The target was a bacterial DUF4258 domain-containing protein.

Target sequence: MGSPEYVLTQHAREVLEKRGIPLEWIERALAFPETVEKDRVDPSLEHRLVRIPERGKVLRVVVNPKPHPMRVVTVFLDQRVVL

Starting minibinder sequence: SRLPRRYRRAIRLFRRVVARFDSPEVRRAVRAFVRRVREGMPADEAYDAMSPEDRKRFGEVHDAFHDEAQRNPDLPRGITAFQAGELAAELLRQ

Predicted complex (target, then binder):
């Protein structure tokens, strides 16, 4: 099964490294999100959410899906969300 | 347009975080971001278009905002510094 094509913005790369978020988790969220939310401020963005059993938390991936490849803008483990 | 109360709180937090640095370099970075957003650039493109030095300083604001937002149930779930800065840019529109 192929993963969606994507690029990371500079900010997203910095956040991944700083917070120890593996690319595999990003790729799960991009390919098989459990929930997709519209960004309430920037209509070009959406948030793809997936449970990360390894941490017991939800990963939130903020992405612009319009360009090809799509652009991952930022990511974080969202401690305030339960799926 | 009227923002939900939680979003107005996010804007206030963003401004408070920026002020807390008390730094000309941080203020310059935030202004560089705000200018691009006010000209219609998406927030992620606005960040990427900034100089490395401005990205570093805005990144510090981003991190401080994120840490506080994750501990504050009165802010919108999933709120980002990009969203808060973008909303703040609209309020600073001249």
């Amino acid at each position: 099964m192929g993963s969606p094509e994507y690029v990371l913005t500079q900010h997203a790369r910095e956040v991944l490294e700083k917070r120890g978020i593996p690319l595999e988790w990003i790729e799960r969220a991009l390919a098989f999100p459990e929930t997709v939310e519209k960004d309430r401020v920037d209509p070009s963005l959406e948030h793809r959410l997936v449970r990360i059993p390894e941490r017991g938390k939800v990963l939130r991936v903020v992405v612009n899906p319009k360009p090809h490849p799509m652009r991952v803008v930022t990511v974080f483990l969202d401690q305030r969300v339960v799926l | 347009s009227r923002l939900p109360r939680r979003y107005r709180r996010a804007i206030r937090l963003f401004r408070r975080v920026v002020a807390r640095f008390d730094s000309p370099e941080v203020r310059r970075a935030v202004r560089a971001f705000v200018r691009r957003v006010r000209e219609g650039m998406p927030a992620d493109e606005a960040y990427d278009a900034m100089s490395p030095e401005d990205r570093k300083r805005f990144g510090e604001v981003h991190d401080a905002f994120h840490d506080e937002a994750q501990r504050n149930p009165d802010l919108p779930r999933g709120i980002t510094a990009f969203q808060a800065g973008e909303l703040a840019a609209e309020l600073l529109r001249q």

Every structure and every effect on binding described here was computed, with outcomes based on how a prediction model scored the interface, and none was measured.

The first mutant carried G78D in the binder, and it was predicted to be very harmful. G78 lay in a loop, just brushing the target's H47, R60, F76 and D78. With aspartate there, the complex could not be modelled with confidence, so no new contacts could be read. Glycine needs little room and allows backbone angles that other residues resist, and either property may have mattered. The new carboxylate could also have been repelled by the target's D78. The starting design remained the running best.

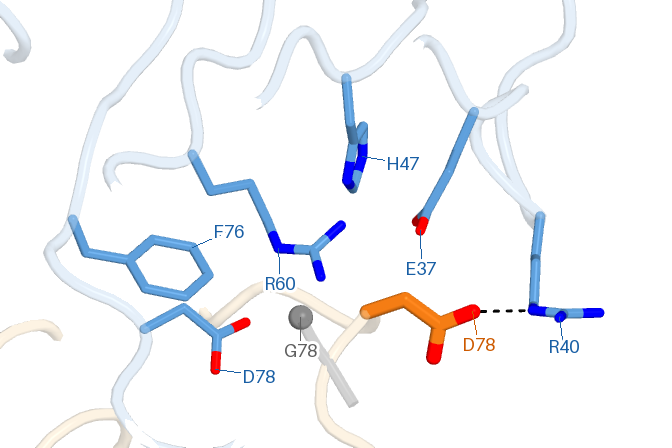
The binder's G78D replacement near target H47, R60, F76 and D78, with the old side chain in gray, the new one in orange and the target's residues in blue. Throughout, dashed lines are the polar contacts of just the one model drawn; some don't hold up in repeat predictions, and the text doesn't count them.

Y47R, in the binder's third helix, came out far behind in the prediction. The tyrosine had rested against the target's Q10 and H11 and formed a hydrogen bond to its E14. Arginine might in principle have paired with that glutamate, but the mutant yielded no reliable binding arrangement. A flexible, charged chain was probably a poor substitute for a flat ring that holds a hydroxyl in a fixed position. Tyrosine was retained.

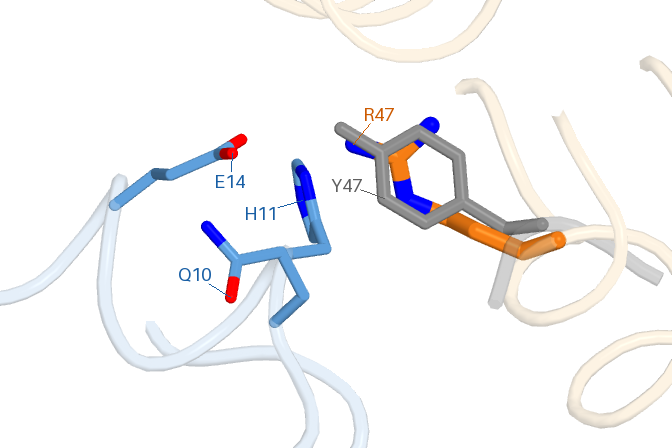
Y47R, laid onto the earlier design's pose, beside target Q10, H11 and E14.

E86I, in the binder's fifth helix, was far superior by the score. The glutamate had leaned on the target's V41 while holding its negative charge near the target's D42. Isoleucine kept the contact with V41 and removed that pairing of like charges. The gain plausibly had two sources, relief from repulsion and a better match between branched hydrocarbon side chains. This mutant became the running best.

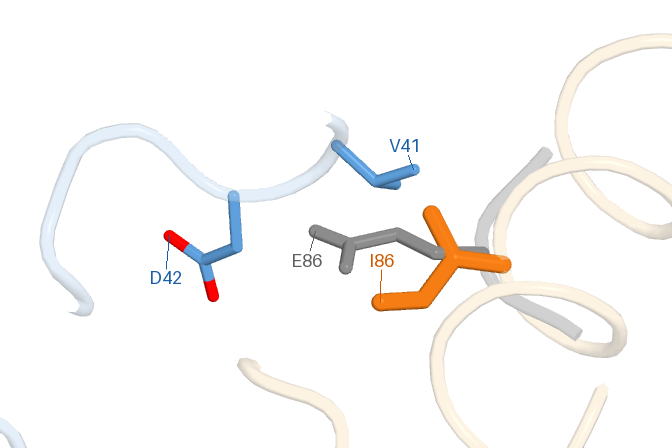
E86I with target V41 and D42.

The double mutant Y7F+A69G was predicted to be strongly harmful. In the binder's first helix, phenylalanine lay against the target's R40 as tyrosine had, and position 69 in the fourth helix only grazed the target's R80 before and after. Elsewhere, the binder's R6 exchanged one positive neighbor on the target, R80, for another, R40, and the binder's H62 gained a hydrogen bond to target T74. These contacts did not explain so large a loss. Glycine may have weakened the helix, or the tyrosine hydroxyl may have mattered, but the effects could not be separated and neither replacement was kept.

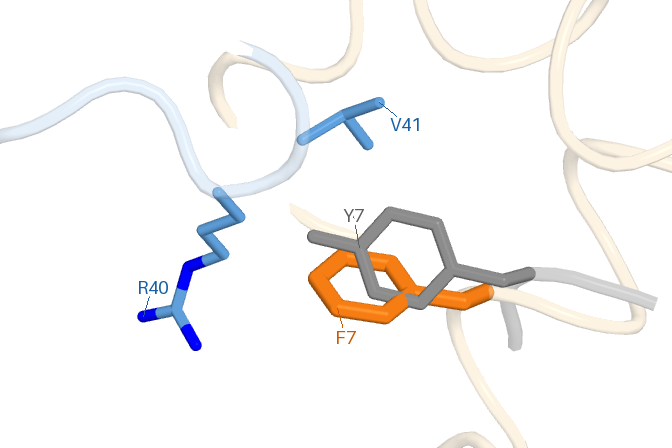
Y7F with target R40 and V41.

N72Q+I86V was inferior to the running best by the score. In the loop after the binder's fourth helix, N72 had made a backbone hydrogen bond to the target's R80, whereas glutamine was left at the fringe of that residue. Valine at 86 still met target V41, though with one carbon fewer to offer, and the binder's D44 now sat near the similarly charged target D42. A shifted loop, thinner packing or added repulsion could each have contributed. The running best kept N72 and I86.

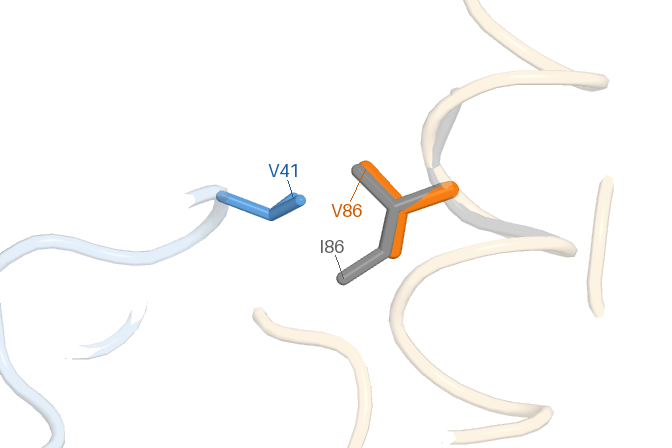
I86V with target V41.

H66Q was predicted to be harmless, scoring about level with the running best. The histidine, in the binder's fourth helix, had lain against the ring of the target's F76, and glutamine made only glancing contact with it. The ring-to-ring contact therefore seemed to contribute little that glutamine could not replace. With no advantage to the mutant, H66 stayed.

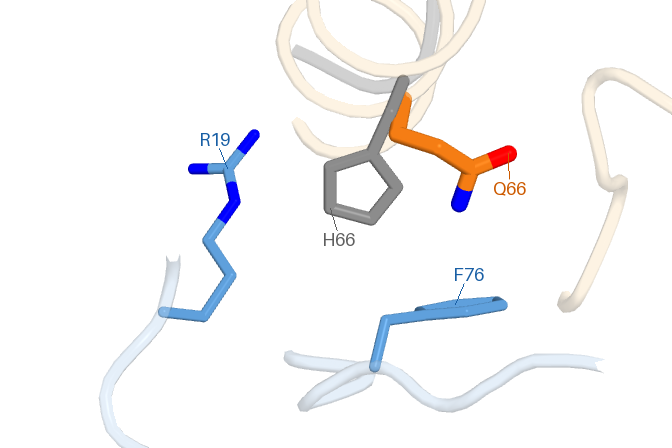
H66Q with target R19 and F76.

The charge reversal D63K came out roughly even in the prediction. The aspartate, also in the fourth helix, had rested against the target's K18 and formed salt bridges with K18 and R19. Lysine found no lasting partner on the target, and the binder's neighboring H62 lost its hydrogen bond to target H11. The contacts alone would have suggested a penalty. Salt bridges exposed to water often add little net stability, and a flexible lysine can turn away from other positive charges, which may explain the tolerance. The running best was unchanged.

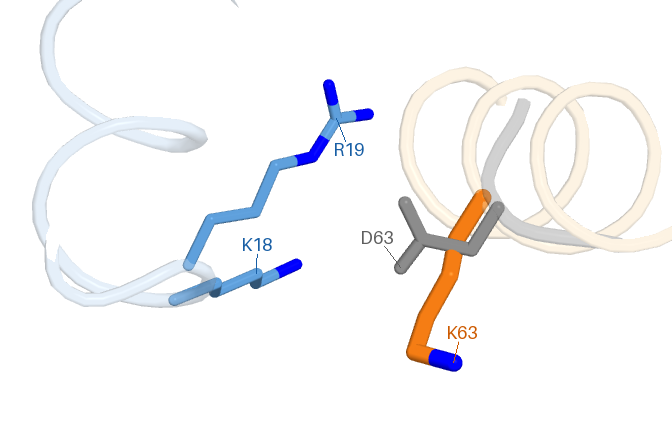
D63K with target K18 and R19.

With Q83K, the binder fell far behind in the prediction. The glutamine, in the fifth helix, had formed a hydrogen bond to the target's D39 and fitted against both D39 and V41. Lysine made a salt bridge to D39 and still reached V41, but lost the close fit against D39. A charge partly shielded from water carries a cost that an ion pair does not always repay, so this site may have been better served by a neutral polar group. The replacement was discarded.

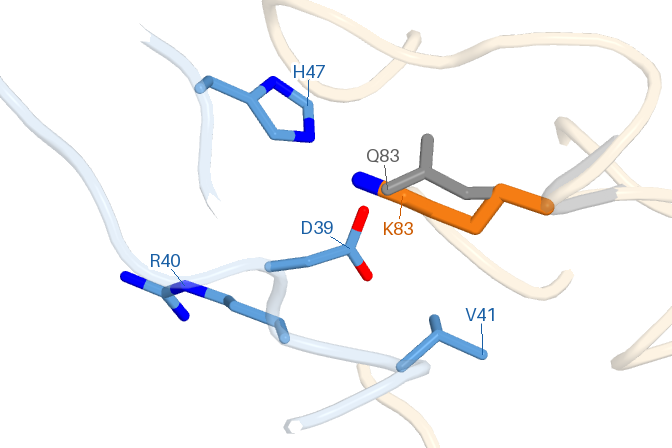
Q83K with target D39, R40, V41 and H47.

D44T+P76L was markedly inferior by the score. Threonine at 44, in the binder's third helix, preserved the contact with target V73 but could not reproduce the aspartate's salt bridge to target R71. In the binder's loop, leucine at 76 lay against target R40, and the backbone hydrogen bond that P76 had made to target R80 disappeared. Proline restricts the backbone and may have held the loop in shape for that bond. Either loss could have been responsible, and both original residues stayed.

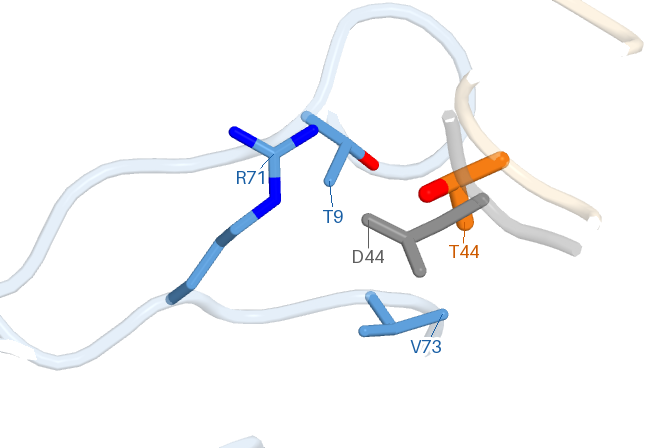
D44T with target T9, R71 and V73.

The single replacement F82N was predicted to do substantial harm. From the binder's fifth helix, the phenylalanine had spanned the target's H11 and V73. Asparagine lost H11 and scarcely reached V73. The likely reason was that a small polar amide left uncovered a surface that the large nonpolar ring had filled. F82 was retained.

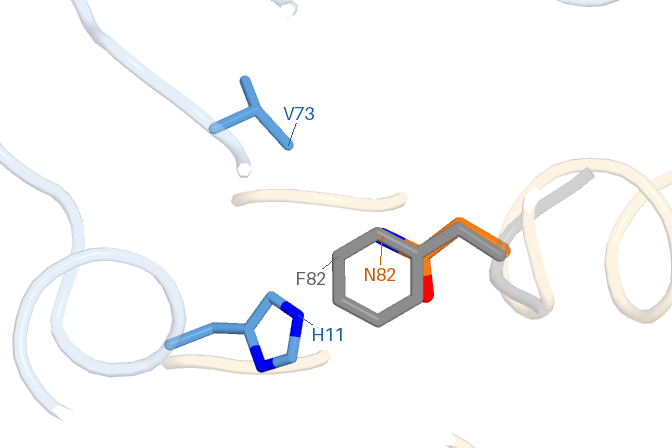
F82N with target H11 and V73.

I11V+Q83N came out ahead in the prediction. Position 11, in the binder's first helix, had no persistent contact with the target as either isoleucine or valine. Asparagine at 83 kept the hydrogen bond to target D39 and the contact with target V41, although it no longer pressed against D39. The binder's Y7 also gained a contact with V41. The shorter amide may have let the surfaces settle together, or valine may have adjusted the binder's internal packing, so neither replacement could be credited alone. Both were carried forward in the new running best.

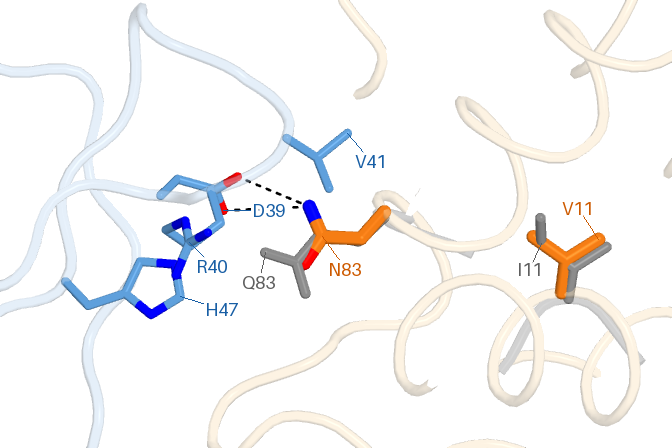
Q83N and I11V in the binder, with target D39, R40, V41 and H47.

N83L, made on that background, proved much inferior by the score. Asparagine had offered a hydrogen bond to the target's D39 while touching its V41, and with leucine the model gave no dependable placement of the binder. Leucine is close to asparagine in size and shape but has no side-chain donor for the aspartate. Together with the lysine result, this suggested that position 83 needed a group that was polar yet uncharged. N83 stayed.

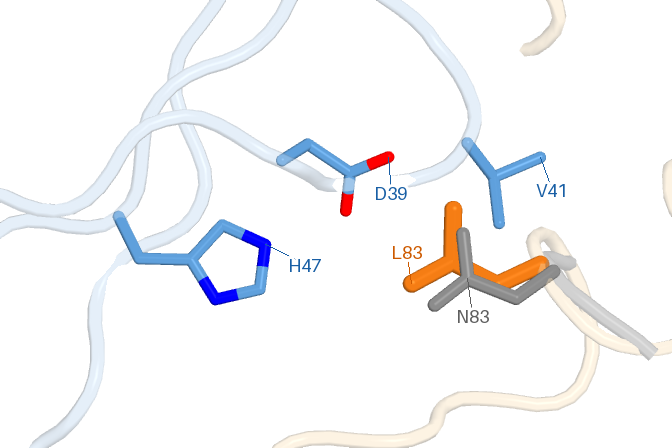
N83L with target D39, V41 and H47.

H62Y, in the binder's fourth helix, was predicted to be helpful. The histidine had lain against the target's H11 and formed a hydrogen bond to it. Tyrosine kept the packing with H11 but made its hydrogen bond to the target's T74 instead. Further contacts appeared between binder Y47 and target Q10, and between binder Q70 and target F76. The longer aromatic side chain seemed to link H11 and T74 while seating its neighbors more closely. This mutant took over as the running best.

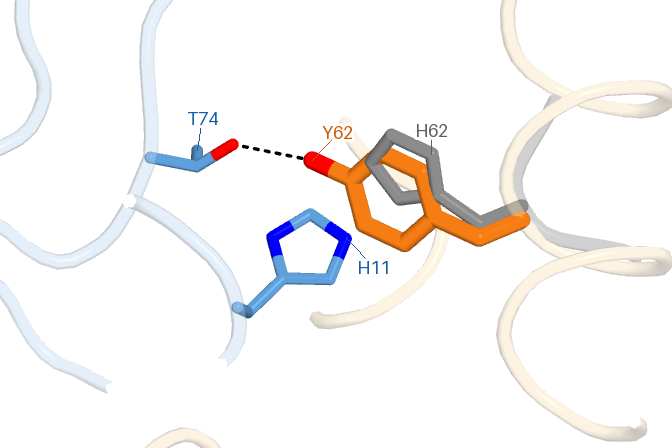
H62Y with target H11 and T74.

P76V+F82W finished well behind in the prediction. Valine at 76 lost the proline's backbone hydrogen bond to target R80 and made no stable contact of its own. Tryptophan at 82 still covered target H11 and V73, but binder Y7 parted from target V41 and binder Y47 from target Q10. The binder's R6 also moved away from the positive charge of R80, evidently without enough benefit to compensate. The larger ring may have pushed the surfaces apart, or the loop may have suffered from losing proline. The pair did not distinguish these possibilities and was set aside.

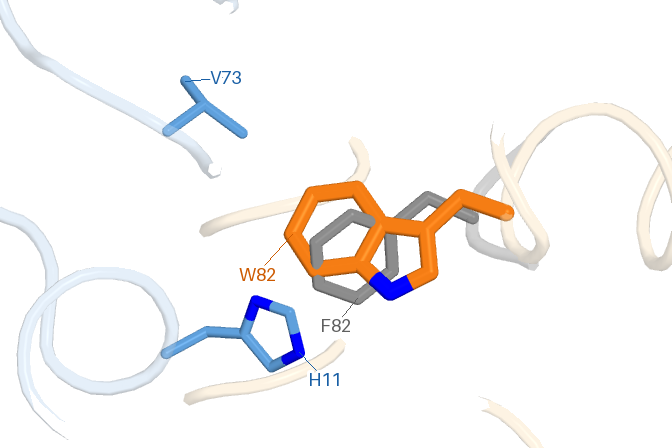
F82W with target H11 and V73.

For H66E+G78Y, the predicted effect was severely harmful. Glutamate at 66 traded the histidine's contact with target F76 for a salt bridge to target R19. Tyrosine at 78 lay against the target's R60, F76 and D78 and formed a hydrogen bond to the last of these. Meanwhile, binder Y62 lost its hydrogen bond to target T74, binder D63 lost its salt bridge to R19, and binder R6 again drew away from target R80. The new contacts thus came at the expense of existing ones. Disruption at position 78 would fit the earlier G78D result, but the glutamate might have shared the blame. Neither replacement was adopted.

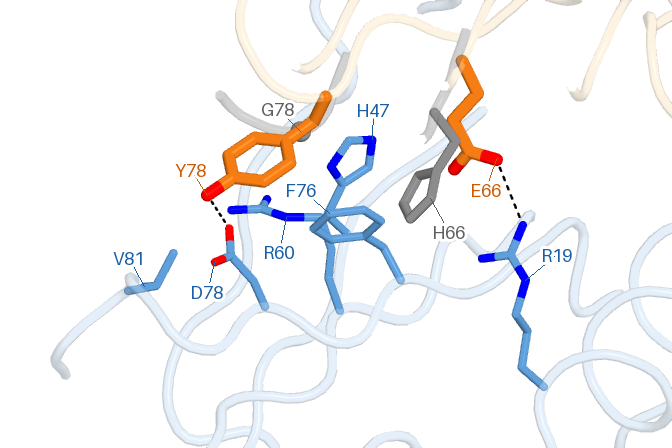
G78Y and H66E in the binder, with target R19, H47, R60, F76, D78 and V81.

Y47W was far inferior by the score. The binder's tyrosine had by now been in contact with the target's Q10, H11 and E14, with a hydrogen bond to E14, and tryptophan retained only H11. In the same helix, D44 lost contact with target T9, and D48 lost both its packing with Q10 and its hydrogen bond to that residue's backbone. New contacts of binder Y62 with target T74 and binder R77 with target R80 did not make up the difference. Since arginine had also fared badly, the site appeared to favor tyrosine's particular combination of ring size and hydroxyl position. Y47 was kept.

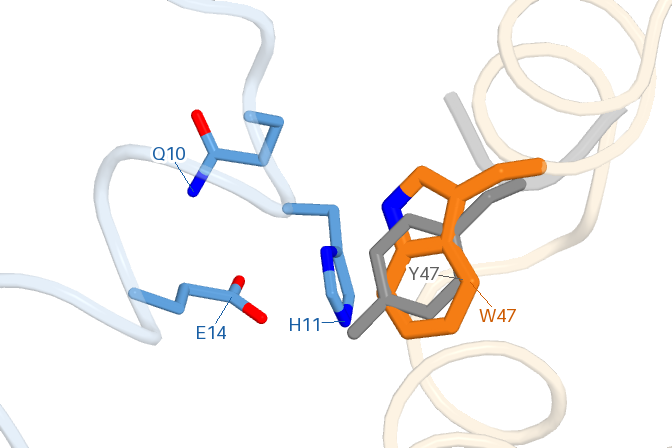
Y47W with target Q10, H11 and E14.

The best design overall carried I11V+H62Y+Q83N+E86I. It came out far ahead of the starting design in the prediction, and its interface was modelled with confidence.

Final sequence: SRLPRRYRRAVRLFRRVVARFDSPEVRRAVRAFVRRVREGMPADEAYDAMSPEDRKRFGEVYDAFHDEAQRNPDLPRGITAFNAGILAAELLRQ

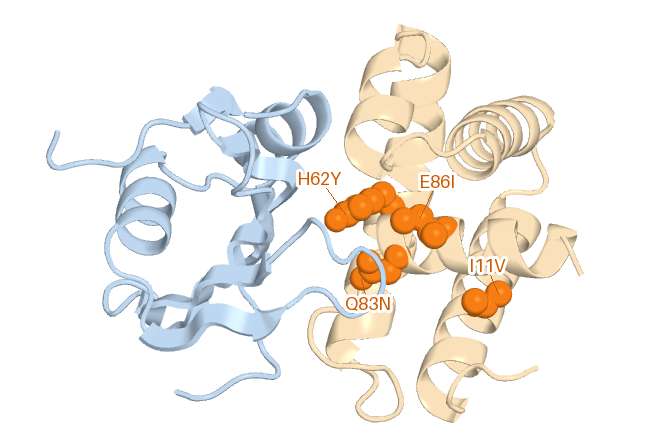
The whole final complex, with the target in pale blue, the binder in pale orange and the side chains that differ from the start as orange spheres.

The predictions favored a binder that surrounded the target's H11 with well-fitted aromatic rings: tyrosine at 47 reaching target Q10 and E14, tyrosine at 62 reaching target T74, and phenylalanine at 82 covering target V73. Around the target's D39 and V41, they favored a neutral amide at binder position 83 and a nonpolar side chain such as isoleucine at 86. Glycine was preferred at 78. The binder's N72 and P76, with backbone hydrogen bonds to target R80, and its D44, paired with target R71, also seemed worth preserving, as did Y7 and A69, although all were changed only in double mutants. Position 63 tolerated lysine and position 66 glutamine without a predicted gain. The choices to avoid were a negative charge at 86 beside target D42, lysine or leucine at 83, a small polar residue at 82, arginine or tryptophan at 47, and added bulk that won new contacts while displacing established ones.